Q: What are the two sequences we start from?

Target, a PqqD family protein from Staphylococcus, possibly one domain of it: MNYIINKKFNYRKYLKSVIIENKITLNETAAFIFLYFEDTNSYEKMLEEFEKHYKVTDGFQDEVRKLFNQLVEKKYIIEAI

Starting binder, a minibinder of 78 residues: SLSDEELVEKLLRLAKEEGYDVSNVTPKILEKMRKAVRLARKHGRSPEEGRDIGYAQVINILNANSGRRFFIRFRQLQ

Co-folded model of the target and the binder:
């Protein structure tokens, strides 16, 4: 399944953080997850790059999944097509 | 209103309540947090947004020093 940022929502970048519509602030790691979908991509590709970038081991995949699911539930990330 | 130092202390208590390890916050790390919070307050388009951005910076600094915590996000209730 491919996903993309919902272009209906404005966001801005500040000091490794993202602020979406003056309502939600994402810290660096959450911002990485969100911004990965500026171009159409899969969850699995995002997770692979997240794990490389932050050199994480098992135990963080659930937290990454939870954040991603929240962004989809709130429609900040949507299915592509 | 809270000083930058008082806000950092409040944000660290919140981070601890949310499960972050705050035991390794040295005076040098506190000063980094105070500066980040001051800048966040200037950048925010409201006091509430400045506080949210500041908390994100506190979590970023904690992650950099401990290696491992996601700040999932804040929402302000309006």
């Amino acid at each position: 399944m491919n996903y993309i940022i919902n272009k209906k929502f404005n966001y801005r970048k500040y000091l490794k953080s993202v602020i979406i519509e003056n309502k939600i602030t994402l810290n660096e790691t959450a911002a990485f997850i969100f911004l990965y979908f500026e171009d159409t991509n899969s969850y699995e590709k995002m997770l692979e790059e997240f794990e490389k970038h932050y050199k994480v081991t098992d135990g963080f995949q659930d937290e990454v999944r939870k954040l991603f699911n929240q962004l989809v539930e709130k429609k900040y990330i949507i299915e592509a097509i | 209103s809270l000083s930058d130092e008082e806000l950092v202390e409040k944000l660290l208590r919140l981070a601890k309540e949310e499960g972050y390890d705050v035991s390794n916050v040295t005076p040098k790390i506190l000063e980094k947090m105070r500066k980040a919070v001051r800048l966040a307050r200037k950048h925010g388009r409201s006091p509430e947004e400045g506080r949210d951005i500041g908390y994100a910076q506190v979590i970023n600094i904690l992650n950099a020093n401990s290696g491992r915590r996601f700040f999932i996000r804040f929402r302000q209730l309006q």

A: Everything said here about structure or outcome is computed by models; none of it has been measured, and whether any of these designs really binds is unknown.

Q: Where on the target does the binder sit?

A: On a mixed surface. One part is strand and loop, running from R12 to N27, with positive charge at R12, K13 and K23. The other is helical, with greasy residues such as I33, F50, F60, V64 and L67. The binder faces it with helices 2 and 3 and its C-terminal segment, from about residue 69 onward.

Q: The first step combines N60→Y on helix 3 with R73→Y on strand 1. What happens?

A: N60 hydrogen-bonds to the target's N27 and the backbone of E28, and R73 hydrogen-bonds to the target's Q70. The double swap is predicted to weaken binding greatly, so the starting design remains the incumbent. The model can't place the variant reliably, so there are no new contacts to read. One possible reason is size: a bulky ring replaces the compact N60.

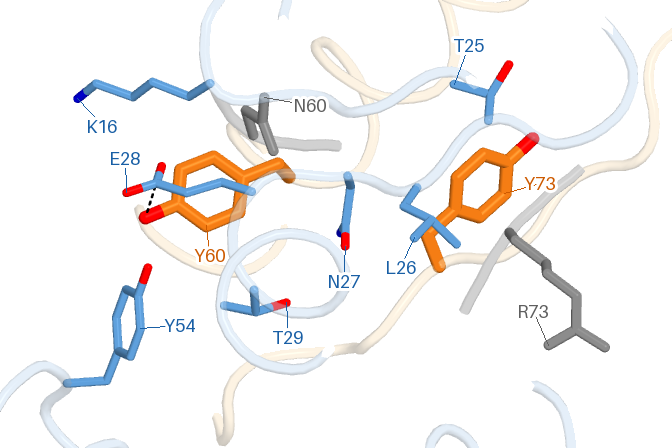
Close-up of N60→Y and R73→Y near the target's T25, N27, E28 and T29, with old side chains gray, new ones orange and target residues blue. In every panel, a dashed line is a polar contact in that particular model; the discussion ignores those that don't recur across predictions.

Q: Next, H43→Y on helix 2 and R69→Y in the loop before strand 1?

A: H43 hydrogen-bonds to the target's R12 and rests on its Y14, while R69 only grazes T29. Together the swaps are predicted to strengthen binding, and both are carried forward. Y43 now lies against R12 and Y14, Y69 covers T29 and Y54, and the binder's F74 gains contact with Q70. The likely reason is the extra contact surface of two aromatic rings.

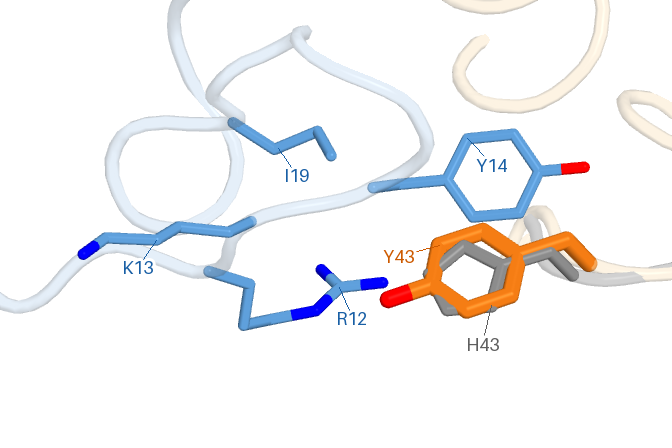
Close-up of H43→Y beside the target's R12, K13, Y14 and I19.

Q: What about Y43→F with R45→Q, a loop residue?

A: Y43 touches the target's R12 and Y14; R45 lies along R12 despite their like charges. This pair is predicted to weaken binding, and the incumbent stays. F43 keeps Y14 but loses R12, while Q45 stays on R12 and adds a hydrogen bond to N22. Perhaps a ring without a hydroxyl suits charged R12 less well, though the two swaps can't be separated.

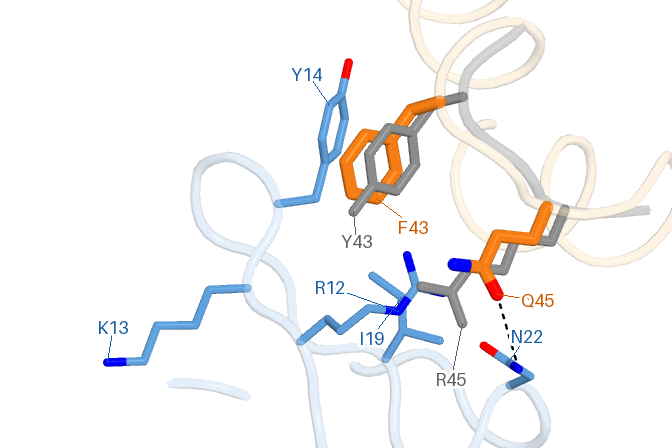
Close-up of Y43→F and R45→Q beside the target's R12, Y14, I19 and N22.

Q: And L39→N on helix 2, with F70→I and L77→E in loops?

A: L39 and L77 sit at the margins, near the target's Y14 and K23. F70 offers a backbone hydrogen bond to T29. The triple swap is predicted to leave binding about unchanged, so none of it is kept. I70 loses that hydrogen bond and merely skims N27 and T29; the other two stay marginal. Positions with so little contact probably have little to lose.

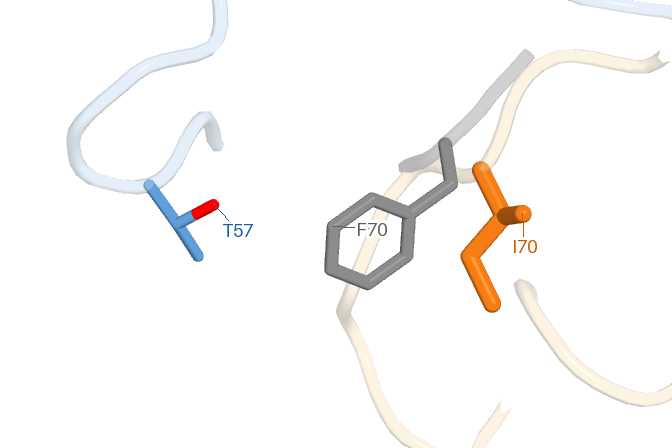
Close-up of F70→I near the target's T57.

Q: I59→S on helix 3, with F70→K and I72→S in the loop?

A: I59 barely reaches the target's N27, I72 lies against it, and F70 has its backbone bond to T29. Predicted binding gets stronger, and all three swaps join the incumbent. S59 hydrogen-bonds to N27. The S72 side chain bonds to the backbone of T25 and N27, and its own backbone also bonds to N27. K70's backbone reaches N27 and T29. N60 loses its bond to N27, but Y20 gains one, and F71 now touches L67. Small polar serines plausibly suit this polar stretch better than isoleucines.

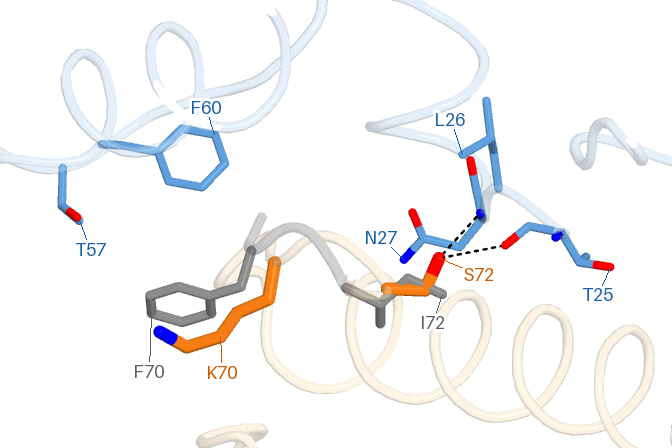
Close-up of F70→K and I72→S near the target's T25, L26, N27, T57 and F60.

Q: Now Y20→T in a loop, A40→L on helix 2 and F71→K in the C-terminal loop?

A: Y20 hydrogen-bonds to the target's N27, and A40 just brushes Y14. F71 is buried among T29, A30, I33, F50, F60, E63, V64 and L67. The modelled result is a large loss of binding, and the incumbent stands. No reliable placement emerges, so the new contacts are unknown. A charged lysine in F71's mostly greasy pocket is a plausible cause, but not an isolated one.

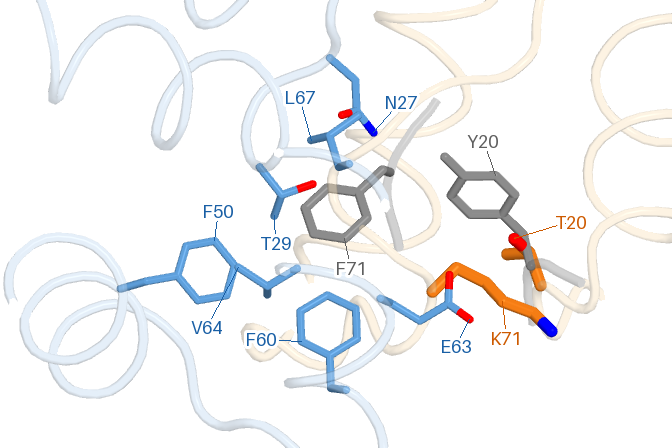
Close-up of Y20→T and F71→K, with the variant laid onto the earlier design's pose, near the target's N27, F50, F60, V64 and L67.

Q: Y43→W, A56→Y on helix 3 and Y69→F?

A: Y43 now hydrogen-bonds to the target's R12 as well as touching R12 and Y14. A56 fits against N27, and Y69 covers T29 and Y54. The trio is predicted to weaken binding severely, and nothing is kept. Again the pose is too uncertain to interpret. Replacing tiny A56 with a large ring may cause a clash, but that is only a guess from size.

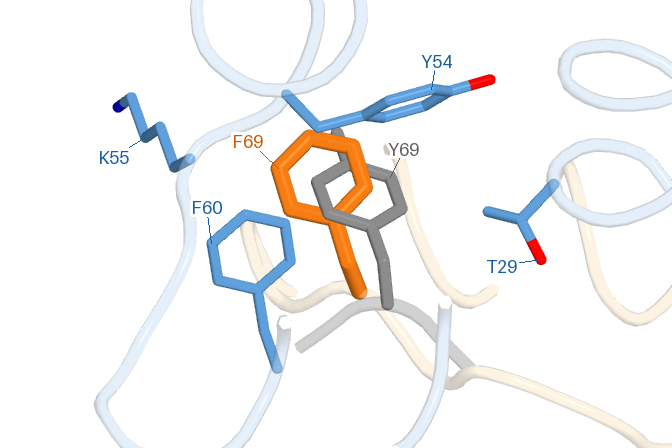
Close-up of Y69→F near the target's T29, Y54, K55 and F60.

Q: D52→I and I53→Y on helix 3, with S72→F?

A: D52 is near the target's T25, I53 covers Y14 and I19, and S72 holds T25 and N27 through hydrogen bonds. Binding is predicted to become far weaker; the incumbent remains. I52 gains T25, but Y53 loses Y14. F72 touches L26 and keeps only its backbone bond to N27, while F71 lets go of A30 and L67. A phenylalanine side chain can't replace serine's hydrogen bonds, which may be part of the cost.

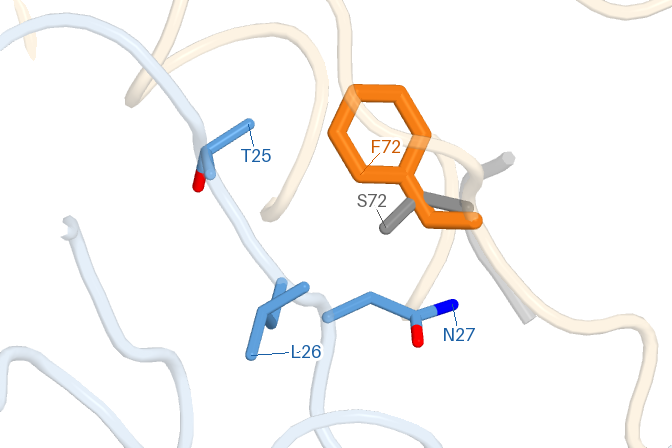
Close-up of S72→F beside the target's T25, L26 and N27.

Q: Y43→E with Y69→I?

A: Y43 bonds to and covers the target's R12, and also touches Y14; Y69 rests on T29 and Y54. Predicted binding hardly moves, so the incumbent stays. E43 forms a salt bridge with R12 and still meets Y14, while I69 keeps T29 and Y54 and adds F60. Negative charge facing R12 probably makes up for the lost ring.

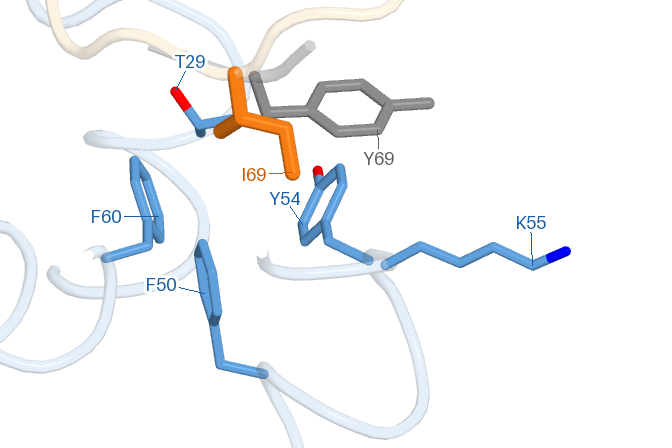
Close-up of Y69→I near the target's T29, F50, Y54, K55 and F60.

Q: L39→R, E49→Q on helix 3 and Q76→R near the C-terminus?

A: E49 has a salt bridge to the target's R12 and touches I19. L39 and Q76 make only slight contact, near Y14 and near K23 and I24. The model sees no real change, and these swaps are dropped. Q49 hydrogen-bonds to R12 and N22 instead, Y43 picks up I19, and the two arginines remain marginal. A polar partner for R12 survives, which may be why little changes.

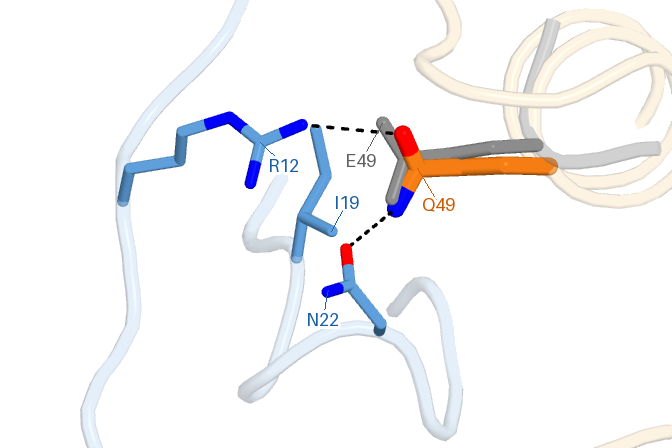
Close-up of E49→Q beside the target's R12, I19 and N22.

Q: Y43→W again, now with A56→K and Y69→H?

A: The old residues are as before: Y43 on the target's R12 and Y14, A56 on N27, Y69 on T29 and Y54. This combination is predicted to weaken binding greatly, leaving the incumbent in place. Yet W43 touches R12, Y14 and I19, K56 hydrogen-bonds to T25, and H69 reaches T29, Y54, K55 and F60. E49 loses I19, but the contacts as a whole don't explain so large a drop.

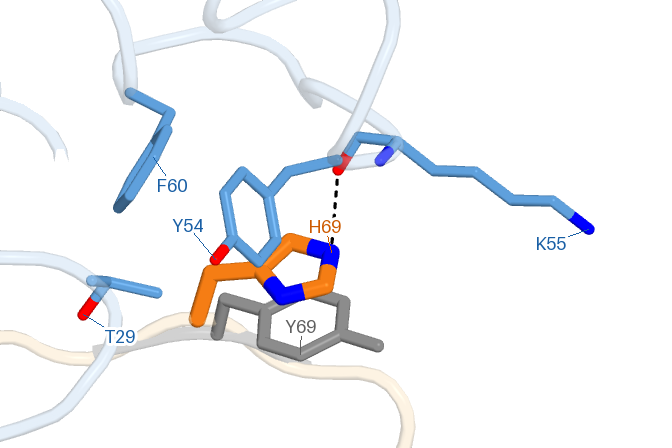
Close-up of Y69→H near the target's T29, Y54, K55 and F60.

Q: A40→W, K70→N and F71→K?

A: A40 brushes the target's Y14, K70 bonds through its backbone to N27 and T29, and F71 fills the greasy pocket. A steep loss of binding is predicted, and the incumbent holds. W40 covers Y14, where Y43 no longer sits. N70 moves to V56, T57 and F60. K71 makes a salt bridge with E63 but gives up the pocket's greasy contacts. That single charge pair may not repay the loss, though three swaps are mixed here.

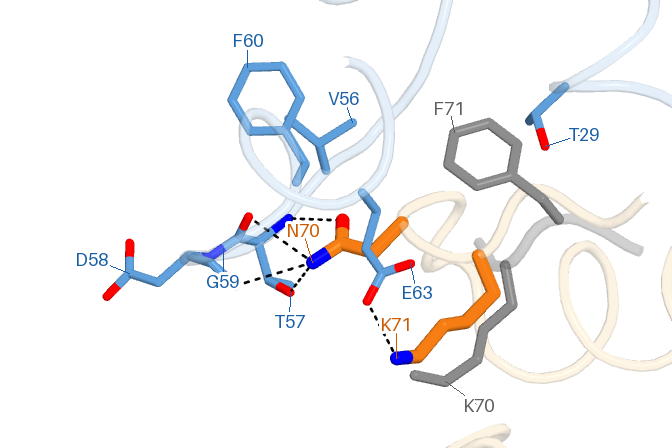
Close-up of K70→N and F71→K near the target's T29, V56, T57, F60 and E63.

Q: L39→K, R45→N and R73→P?

A: L39 is marginal at the target's Y14, R45 lies along like-charged R12, and R73 now sits close to another like charge, K66. Predicted binding stays level, and the swaps are not adopted. K39 is still marginal, N45 only grazes R12 and N22, and P73 lightly meets I24 and T25. Easing two like-charge encounters may offset the contact lost at 45.

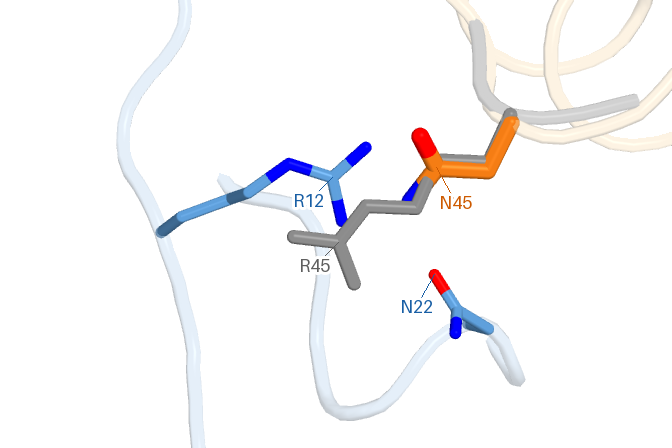
Close-up of R45→N beside the target's R12 and N22.

Q: A56→N and N63→L on helix 3, with F74→E on strand 1?

A: A56 fits against the target's N27, N63 is marginal near N27 and T29, and F74 covers I24, L67, Q70, L71 and Y76. The prediction is much weaker binding, so the incumbent survives. N56 gains a hydrogen bond to T25, and L63 stays marginal, but E74 only skims I24 and K74. Placing a charge where a greasy ring was is the likeliest problem, though not an isolated one.

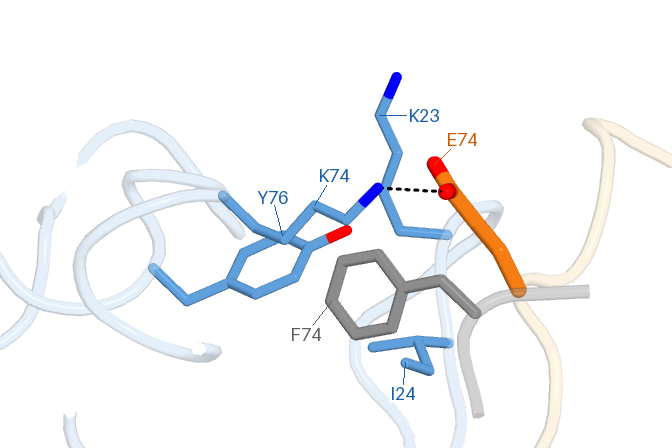
Close-up of F74→E, with the old binder laid onto the new pose, near the target's K23, I24, K74 and Y76.

Q: I53→M, N63→D and S72→F?

A: I53 covers the target's Y14 and I19, N63 is marginal, and S72 hydrogen-bonds to T25 and N27. Binding is predicted to fall sharply, and the incumbent stays. M53 and D63 keep their old contacts. F72 still touches N27 but loses every hydrogen bond, and K70's backbone bonds go too. Lost polar pairing at 72 may matter, but position 53 also changed in both steps that tried F72.

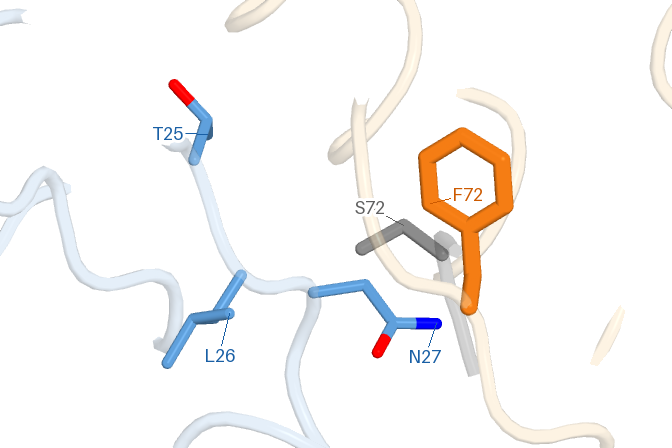
Close-up of S72→F beside the target's T25, L26 and N27.

Q: D52→S, R73→L and F74→Y?

A: D52 is near the target's T25, R73 is close to like-charged K66, and F74 covers I24, L67, Q70, L71 and Y76. This set is predicted to strengthen binding, and all three swaps are carried forward. S52 hydrogen-bonds to T25. L73 covers I24, L26 and L67, and Y74 pairs backbone to backbone with T25. R45 also gains a salt bridge with E21. Trading a like charge for a greasy side chain at 73 probably helps, though the share of each swap is unknown.

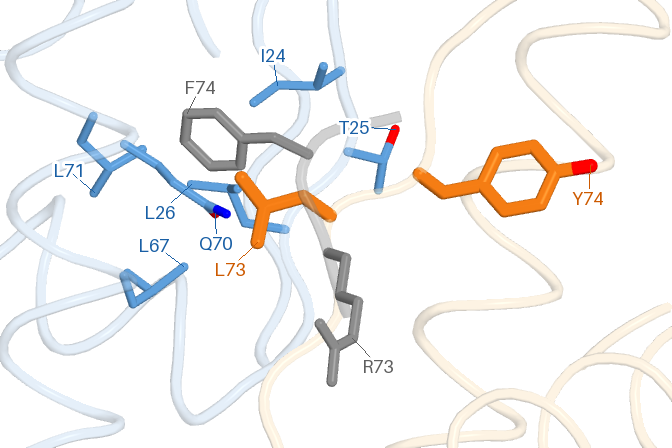
Close-up of R73→L and F74→Y, with the old binder laid onto the new pose, near the target's I24, T25, L26, L67 and Q70.

Q: A40→M with Y69→L?

A: A40 brushes the target's Y14, and Y69 covers T29, Y54 and F60. The pair is predicted to weaken binding heavily, so it is not kept. M40 gains Y14 and L15, but L69 holds only Y54, and Y43 loses R12 and I19. The larger side chain at 40 may be disturbing Y43 nearby.

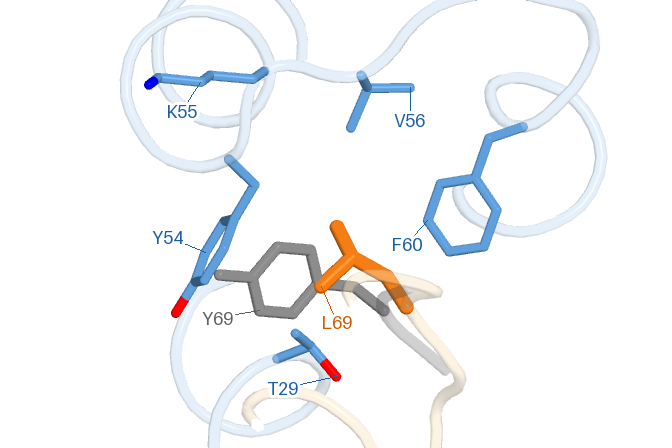
Close-up of Y69→L near the target's T29, Y54, K55, V56 and F60.

Q: Q57→M on helix 3, F71→Y and L73→A?

A: Q57 hydrogen-bonds to the target's S17 and the backbone of L15, F71 fills the pocket, and L73 covers I24, L26 and L67. Weaker binding is predicted, and the incumbent remains. M57 moves to Y14. Y71 keeps only F50, E63 and V64, plus a backbone bond to T29, and A73 makes slight contact. S72 loses N27 as well. Less greasy contact is a reasonable explanation.

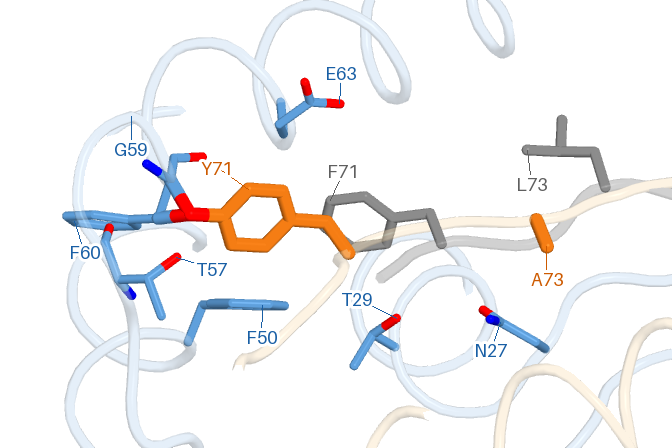
Close-up of F71→Y and L73→A near the target's N27, T29, F50, F60 and E63.

Q: N60→F, F71→K and S72→N?

A: N60 hydrogen-bonds to the backbone of the target's K16 and E28, F71 fills the pocket, and S72 bonds to and rests on N27. The forecast is a large loss of binding, and the incumbent is unchanged. F60 touches K16 and E28 without those hydrogen bonds. K71 loses T29, A30, I33 and F50, and N72 keeps just one backbone bond to N27. Polar and greasy contacts shrink together, so no one swap can be blamed.

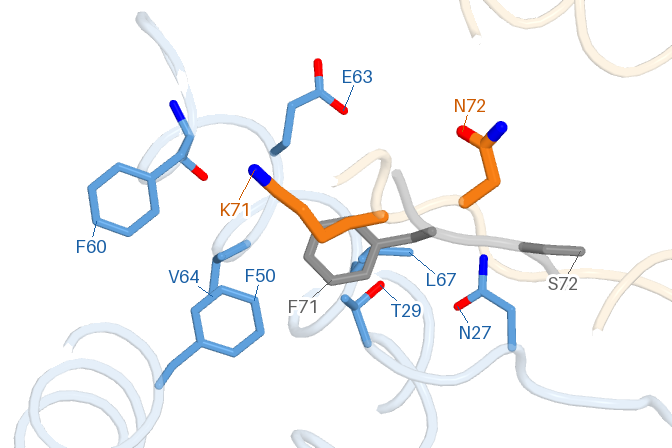
Close-up of N27, T29, F50, F60 and L67 on the target around F71→K and S72→N.

Q: Which design ends up best?

A: The one set by D52→S, R73→L and F74→Y, which also carries H43→Y, R69→Y, I59→S, F70→K and I72→S. Its binding is predicted to be far stronger than the starting design's.

Final binder: SLSDEELVEKLLRLAKEEGYDVSNVTPKILEKMRKAVRLARKYGRSPEEGRSIGYAQVSNILNANSGRYKFSLYRQLQ

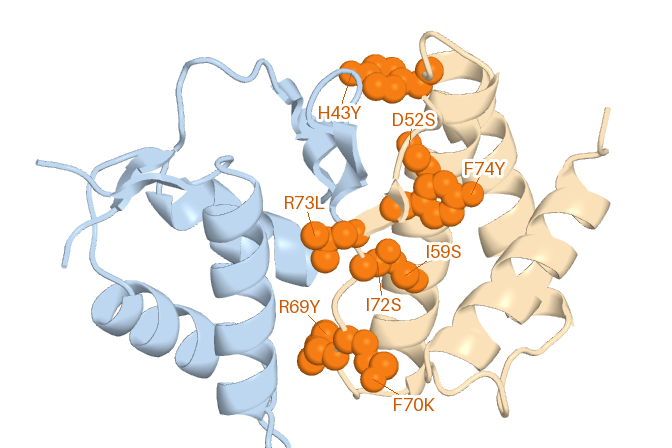
The whole final complex, with the target pale blue, the binder pale orange and the side chains that differ from the start shown as orange spheres.

Q: So what does this target want from a binder?

A: Every step changed several residues, so these are leanings in the predictions, not proofs. They favor a large greasy ring at 71, filling the pocket around I33, F50, F60, V64 and L67. Lysine there accompanies a large predicted loss every time, and tyrosine a plain one.

Along the target's T25 to N27, they favor small, polar serine at 72; phenylalanine and asparagine both appear only in much weaker designs. Next to it, leucine at 73 suits I24, L26 and L67, and tyrosine at 74 works where glutamate seems not to.

Near R12, polar or acidic side chains are favored. Tyrosine serves at 43, where glutamate looks tolerable, and glutamate serves at 49, where glutamine does. Tryptophan at 43 appears only in poor company.

Keep 40 and 56 small: every larger residue tried there comes with a large predicted loss. Keep N60 rather than an aromatic ring, and Q57 for its hydrogen bonds. Tyrosine at 69 is a sound choice, though isoleucine may do. Position 39, at the edge, tolerates polar and charged swaps but offers little to gain.